# A Helical Minibinder on a Cyclophilin-like Domain

Let's start with the target. It was a bacterial cyclophilin-like domain-containing protein, a relative by fold of the cyclophilins, and the sequence used may be only one domain of it. The binder was a minibinder of 82 residues, built from helices. Both sequences follow.

Target sequence: MKIQIKAKDAVLTATLSDSEAACDFASLLPLPLTMNDLFRREKYAHLPRAISEGGKRTHTYEVGDIAYWPPGPDVAIFYRHDGQRIPQPGIVVLGRIDSGVDVFDVPGSTSVTIALISGAQGRR

Starting binder sequence: MSERERREAAEELAELAREAIRRMPPEKAADILERVEEAAEEGDPEALRDLLFEIYREVNSKENKDEEDEEVLEEIREALEQ

Structure prediction before any mutation:
Amino acid sequence: MKIQIKAKDAVLTATLSDSEAACDFASLLPLPLTMNDLFRREKYAHLPRAISEGGKRTHTYEVGDIAYWPPGPDVAIFYRHDGQRIPQPGIVVLGRIDSGVDVFDVPGSTSVTIALISGAQGRR
Amino acid sequence: MSERERREAAEELAELAREAIRRMPPEKAADILERVEEAAEEGDPEALRDLLFEIYREVNSKENKDEEDEEVLEEIREALEQ
């Protein structure tokens, strides 16, 4: 399942996993979000509701990862690795940015709109 | 780290967490406070650092943070960088 992430001057695509968490996240789209910066490594924003935690839970991440932080409840996009682990309860992996994640390597908040790529319809 | 030093570190982190919880939305604060007190009783500084991370994310995401919010964020960041 493919999604689009529109930032101010860039349009990115990402590939969601086939987990329950990723499907539930997709059911929230389209989402306009103002994403806050954390530690110069990730942008994150509150989701309008908690989603399923059915998926790969981990305490590590890679540049380009899209993940769910349940206590927020938050979606996060990791754009730089700072060598730190993610604390309890960890993150649930949702997917990964296909390319161009470095557009998020800017200070402060970033406004995005996340949406399904539905114009590629057909039947799937 | 000695058992005494671990317990002293946990107590310092717990005090910061209790102060920082006051800057959070009340509906989220109660659960985190309960967990902070449990970790403090166990003398577990690693658990308290994990809780400070949760608190940091909540305060950092506030719209229109005031000076006390910014001071708390700075203190937590310093504690997490130890």
């Amino acid at each position: 399942m493919k999604i689009q992430i529109k930032a101010k001057d860039a349009v990115l695509t990402a590939t969601l996993s086939d987990s329950e968490a990723a499907c539930d996240f997709a059911s929230l789209l389209p989402l306009p979000l103002t994403m806050n910066d954390l530690f110069r490594r990730e942008k994150y924003a509150h989701l309008p509701r908690a989603i399923s935690e059915g998926g790969k839970r981990t305490h590590t991440y890679e540049v380009g990862d899209i993940a769910y932080w349940p206590p927020g409840p938050d979606v996060a996009i990791f754009y730089r690795h700072d060598g730190q682990r993610i604390p309890q309860p960890g993150i649930v992996v949702l997917g990964r940015i296909d390319s161009g994640v470095d557009v998020f390597d800017v200070p402060g908040s970033t406004s995005v709109t996340i949406a399904l790529i539905s114009g590629a319809q057909g039947r799937r | 780290m000695s058992e005494r030093e671990r317990r002293e570190a946990a107590e310092e982190l717990a005090e910061l967490a209790r102060e920082a919880i006051r800057r959070m939305p009340p509906e989220k604060a109660a659960d985190i406070l309960e967990r902070v007190e449990e970790a403090a009783e166990e003398g577990d500084p690693e658990a308290l650092r994990d809780l400070l991370f949760e608190i940091y994310r909540e305060v950092n995401s506030k719209e229109n943070k005031d000076e006390e919010d910014e001071e708390v964020l700075e203190e937590i960041r310093e504690a997490l960088e130890q």

The structures and the rankings here were all computed, none was measured, and any of them could be wrong.

## The site and the helix that faced it

The site on the target combined strands and loops. The strands supplied N36, D37, L38, R41, E42, Y44, H46, W69 and D74. The loops supplied F39, P71, G72, I86, P87 and Q88. So a binder met a greasy, aromatic patch around L38, F39 and W69, charged and polar groups beside it, and a proline-rich rim.

In the starting model, most of the contacts came from the binder's helix 3. F53 and Y56 covered the greasy patch. R57 reached acidic E42 and D74, while N60 and S61 handled the polar edge. D50 and E54 sat by the loops. Outside that helix, K28 on helix 2 reached G72, and R77 on helix 4 rested on F39. This design was the first baseline, and each mutant was compared with the best design so far.

## The greasy patch: L38, F39 and W69

The first mutant carried one change, F53->V, in helix 3. In the baseline, F53 lay against the target's L38, F39, W69 and P87, a broad aromatic contact.

The mutant ranked worse, so the baseline stood. V53 kept only F39. Nearby, the binder's S61 swapped its hydrogen bond with H46 for simple packing, and R77 let go of F39. The likely reason is size: valine is too small to cover what the phenyl ring had covered.

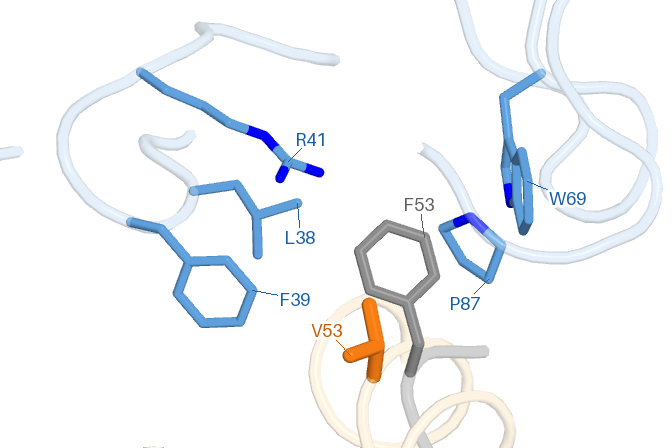
Close-up of F53->V, with the old side chain in gray, the new one in orange and the target's L38, F39, R41, W69 and P87 in blue. Each close-up shows one of several predicted models, with close polar atoms joined by dashes; the text follows the consensus of the predictions, so the two can differ.

The second mutant made two changes in helix 3, E54->K and R57->N. E54 had packed against P71. R57 had done far more: it lay along L38, Y44 and W69, formed salt bridges with E42 and D74, and bonded through its backbone to Y44.

By the score this mutant was inferior by a wide margin, and the baseline was kept. The model could no longer place the binder reliably, so there were no new contacts to read. Asparagine is shorter than arginine and has no charge to offer E42 and D74, which probably hurt, but the two changes can't be separated.

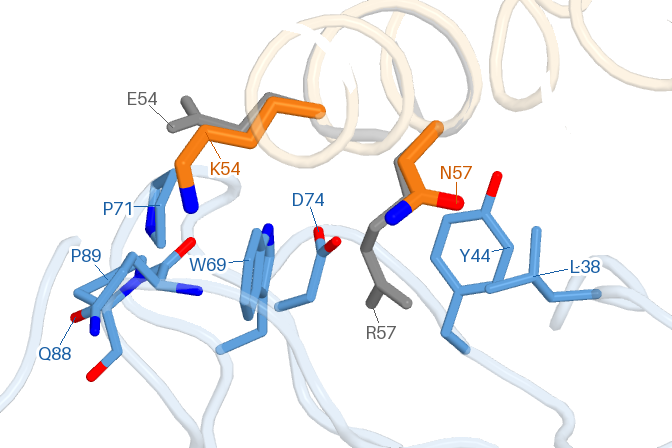
Close-up of R57->N and E54->K, laid onto the earlier design's pose, near the target's L38, W69, P71 and D74.

## The loop rim: R85, P87, P71 and G72

Next came D50->R and E58->W, both in helix 3. D50 had formed a salt bridge with the target's R85 and packed on P87. E58 had made only light contact with H46, P71 and G72.

The mutant came out far behind in the prediction, and the baseline was unchanged. R50 now leaned on Q88, W58 grazed H46 and nothing more, and K28 lost its hydrogen bond to G72. One plausible cause is charge, since the change put a positive residue near the positive R85. The share owed to W58 remains unknown.

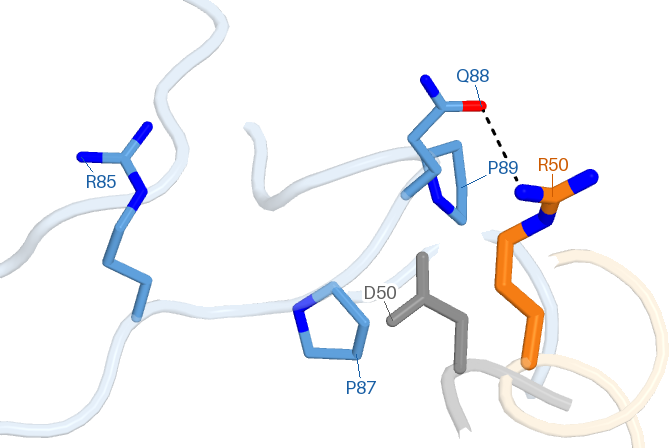
Close-up of D50->R beside the target's R85, P87, Q88 and P89.

The following mutant left helix 3 alone and changed helix 2: K28->N. K28's side chain had been hydrogen-bonded to the backbone of the target's G72.

This one ranked worse, and K28 stayed in the baseline. N28 found no lasting partner on the target. Asparagine can still form hydrogen bonds, so the likelier problem is reach, as its side chain is much shorter than lysine's.

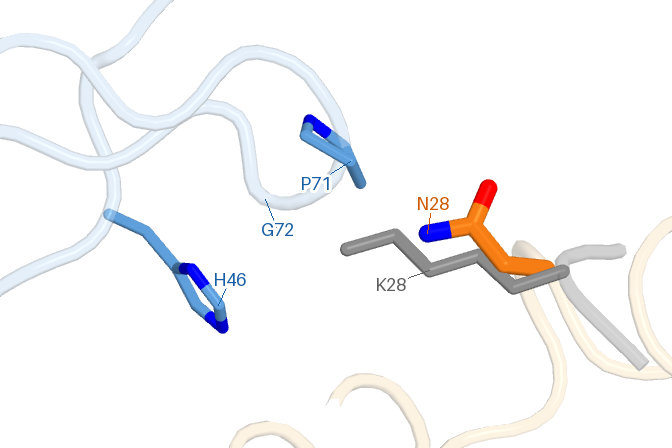
Close-up of K28->N near the target's H46, P71 and G72.

Then E54 was changed by itself, E54->M. The glutamate had rested against P71, and methionine is about as long but carries no charge.

The score hardly moved: the mutant was level with the baseline, which was retained. M54 packed on W69 instead of P71. Perhaps one greasy contact made up for the other, which would suggest that the negative charge at 54 was not essential.

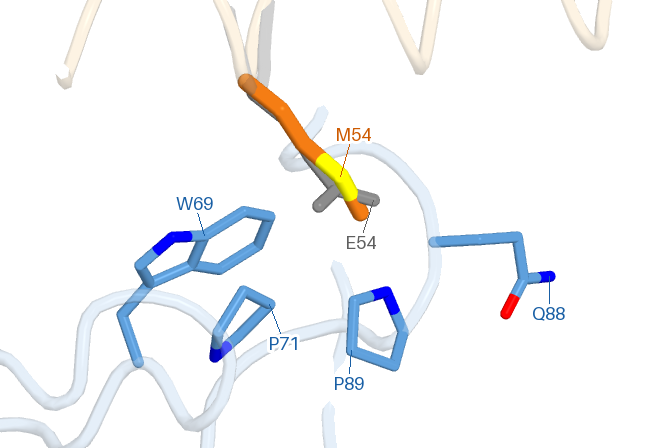
Close-up of E54->M near the target's W69, P71, Q88 and P89.

## The polar edge: D37, Y44 and H46

The next mutant paired N60->G in helix 3 with L80->V in helix 4. N60 had made two hydrogen bonds, one to the backbone of D37 and one to Y44. L80 had only brushed F39.

It ranked much worse, and the baseline carried on. Again the model gave no dependable placement. Glycine has no side chain with which to replace either hydrogen bond, and it also tends to loosen a helix. That makes N60->G the more likely culprit, though L80->V was never tried without it.

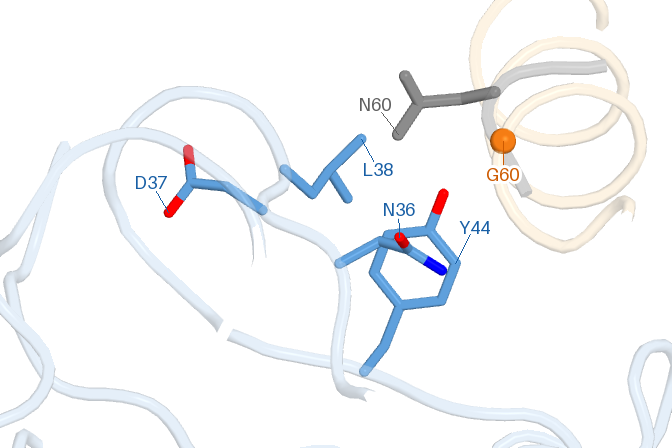
Close-up of N60->G near the target's N36, D37, L38 and Y44.

Position 57 came up again in a mutant with D50->L and R57->H. The baseline still had D50 paired with R85 and packed on P87, and R57 spanning L38, Y44 and W69 with its salt bridges to E42 and D74.

The result was inferior by a large margin, so neither change was carried forward. The binder's position was once more uncertain. Histidine is shorter than arginine and often uncharged, so it probably made a poor stand-in between two acids. Leucine also gave up the charge facing R85, and the pair can't be untangled.

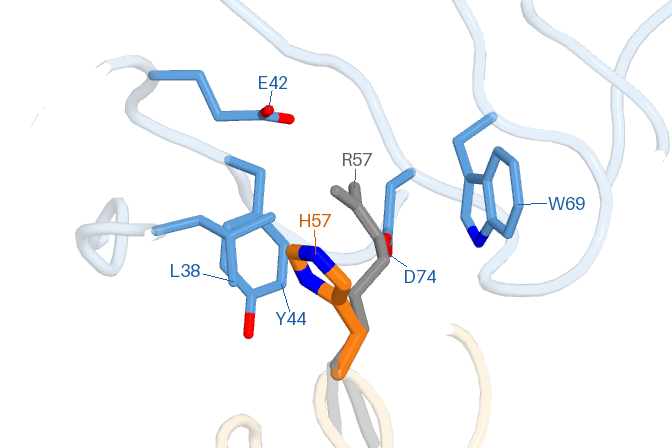
Close-up of R57->H, laid onto the earlier design's pose, near the target's L38, E42, Y44, W69 and D74.

After that came E58->Q with S61->F. E58 had touched H46, P71 and G72 only lightly. S61 had packed on Y44 and hydrogen-bonded to H46.

The mutant came out behind in the prediction, and the baseline held. Yet its contact list had grown. Q58 formed hydrogen bonds to H46 and to the backbone of G72. F61 packed on N36, Y44, A45 and H46, its backbone bonded to N36, and so did the backbone of N60. The contacts don't explain the drop. It is a useful reminder that more contacts need not mean a better predicted binder.

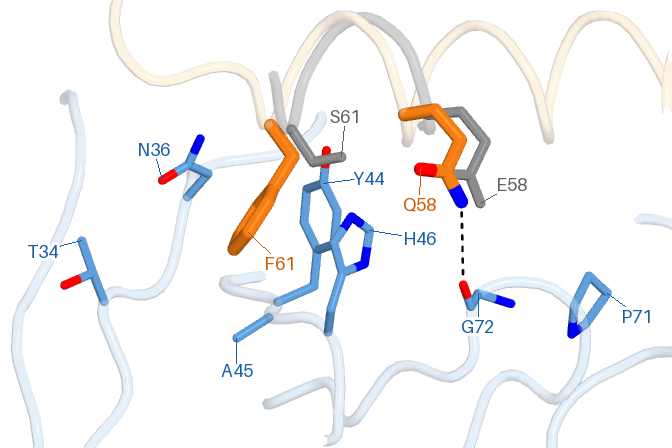
Close-up of S61->F and E58->Q among the target's N36, Y44, A45, H46 and G72.

## Between the acids and the P71 loop

The next mutant joined E54->T to R57->H. E54 was the residue against P71, and R57 the one holding E42 and D74.

It ranked far worse, and the baseline remained in place. No trustworthy pose came back. This was the second time histidine at 57 had accompanied such a collapse, with a different partner each time. That fits a need for arginine's length and charge, but threonine at 54 may have contributed.

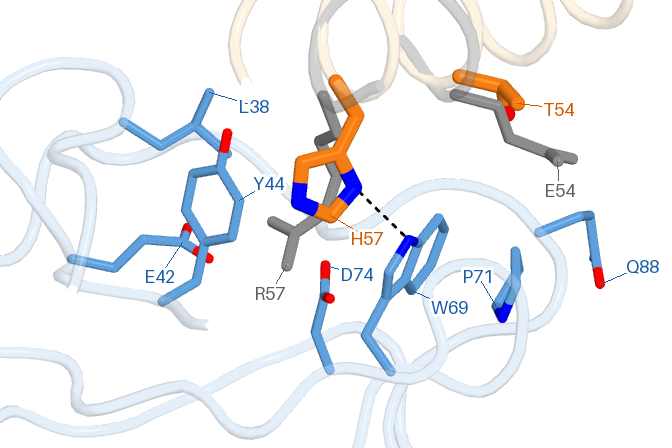
Close-up of R57->H and E54->T near the target's E42, Y44, W69, P71 and D74.

A gentler test of 54 followed: E54->D, alone. It kept the negative charge and shortened the side chain by one carbon, at the spot where E54 had packed on P71.

Small as it looks, the change was inferior by a large margin, and E54 was kept. D54 only skimmed W69 and P71. Since methionine had done about as well as glutamate here, length seems to matter more than charge, although so large a fall is more than these contacts account for.

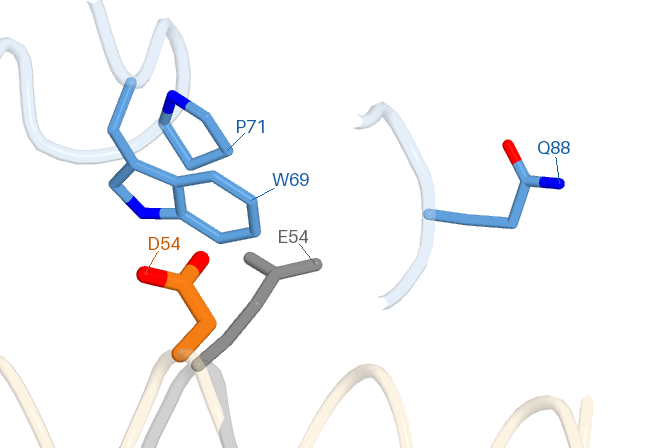
Close-up of E54->D near the target's W69, P71 and Q88.

Next, E58->N, also alone. E58's light contacts had been with H46, P71 and G72.

The mutant ranked worse, leaving the baseline as it was. N58 still brushed H46 but had lost touch with P71 and G72. Its shorter side chain is the probable reason.

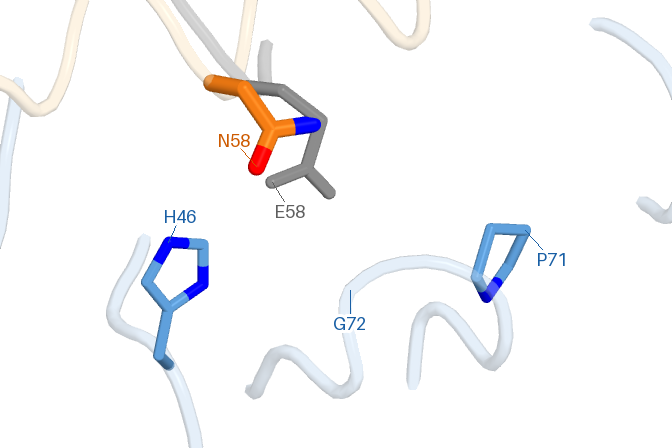
Close-up of E58->N near the target's H46, P71 and G72.

## Back along N36, Y44 and H46

Two more changes in helix 3 came together, D50->S and N60->Y. D50 had its salt bridge with R85 and its packing on P87. N60 had its hydrogen bonds to D37's backbone and to Y44.

In the prediction this mutant came out far behind, and the baseline did not move. The pose was lost. Tyrosine is much bulkier than asparagine and may not have fitted where N60 sat, while serine removed the charge opposite R85. Either could have done the damage.

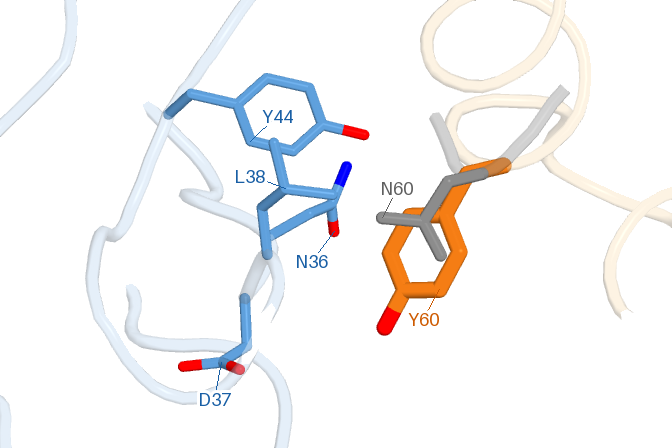
Close-up of N60->Y near the target's N36, D37, L38 and Y44.

Then S61->A, a single change. S61 had packed on Y44 and hydrogen-bonded to H46, and alanine can't form that side-chain bond.

The mutant ranked better and became the new baseline. A61 itself only grazed N36, Y44 and H46, but E58 now made a hydrogen bond to H46. Perhaps E58 took over the job serine had been doing. Even so, that looks like an exchange more than a gain, and the contacts leave part of the improvement unexplained.

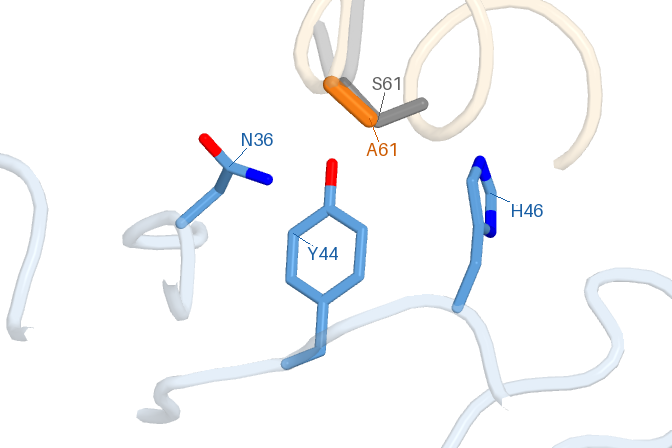
Close-up of S61->A near the target's N36, Y44 and H46.

Working from that baseline, the next mutant combined E54->D with A61->L. E54 packed on P71, and A61 had its slight contacts with N36, Y44 and H46.

It was far inferior by the score, so A61 and E54 both stayed. L61 packed on N36, Y44, A45 and H46, and N60's backbone bonded to N36. D54 barely met W69 and P71. E54->D had already brought a large drop by itself, which may be most of the story, so the effect of leucine remains open.

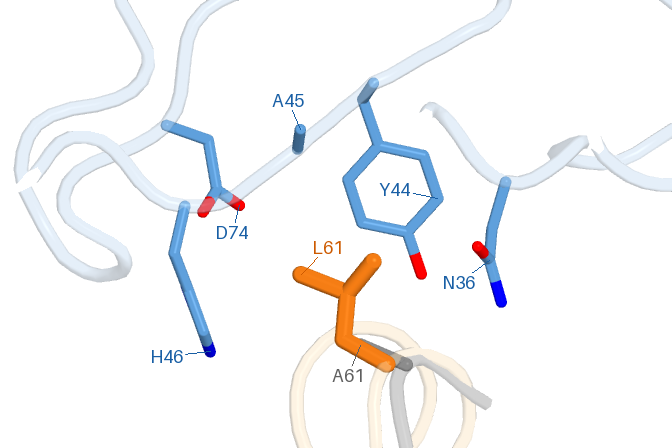
Close-up of A61->L among the target's N36, Y44, A45, H46 and D74.

## R41 beside the patch, and D37 beyond it

Position 53 returned with F53->Y, alongside E81->N in helix 4. F53 covered L38, F39, W69 and P87. E81 had no lasting contact with the target.

This mutant was superior by the score, and both changes entered the baseline. Y53 kept all four of F53's contacts and added a hydrogen bond to the target's R41. N81, like E81, touched nothing consistently. Tyrosine's hydroxyl is therefore the likelier source of the gain, though no mutant tested it apart from E81->N.

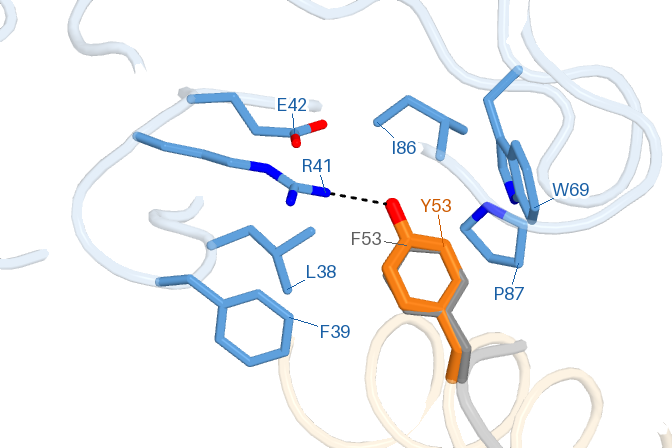
Close-up of F53->Y near the target's L38, F39, R41, W69 and P87.

The last mutant changed N60->I in helix 3 and R77->H in helix 4. N60 held the backbone of D37 and also Y44. R77 now only grazed F39.

It ranked far worse and was dropped. The model could not settle the binder on the site. Isoleucine can't make the side-chain hydrogen bonds that asparagine made, which is the simplest explanation, with R77->H as a possible accomplice.

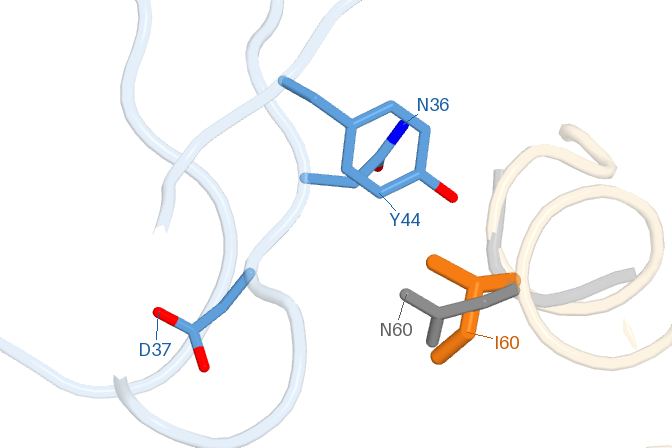
Close-up of N60->I near the target's N36, D37 and Y44.

## The finished interface

The best design was therefore the baseline carrying S61->A, F53->Y and E81->N. It ranked better than the start, with a confidently predicted interface. D50 still packed on P87, although its salt bridge with R85 no longer appeared.

Final binder sequence: MSERERREAAEELAELAREAIRRMPPEKAADILERVEEAAEEGDPEALRDLLYEIYREVNAKENKDEEDEEVLEEIREALNQ

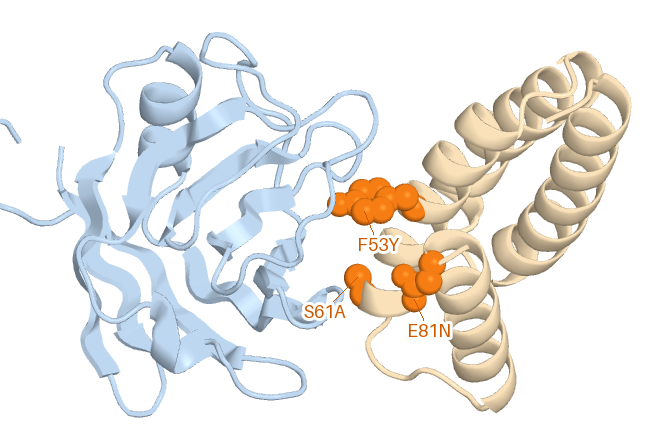
The whole final complex, with the target in pale blue, the binder in pale orange and the side chains that differ from the start as orange spheres.

## What this target wants from a binder

The predictions favored a broad aromatic residue at 53, over L38, F39, W69 and P87. Valine was too little there, and tyrosine, which also reached R41, did best, though it arrived with E81->N. Y56 shared the patch but was never changed.

At 57, they favored a long, positive arginine between E42 and D74. Asparagine and histidine both coincided with collapse, always in company. At 60, asparagine suited D37 and Y44, and glycine, tyrosine and isoleucine all failed, again never alone.

Around the loops, reach counted. Lysine at 28 served G72 better than asparagine did. At 54, glutamate or methionine was long enough, and aspartate was not. At 58, glutamate was the safest choice beside H46. An acid at 50 remains a sensible guess near R85 and P87, since arginine, leucine and serine appeared only in losing pairs.

Finally, the predictions favored a small alanine at 61. Phenylalanine and leucine there gained contacts without a better rank, though other changes came with them. What to avoid, then, is shortening the side chains that reach, stripping polar groups from the polar edge, and trusting a longer contact list by itself.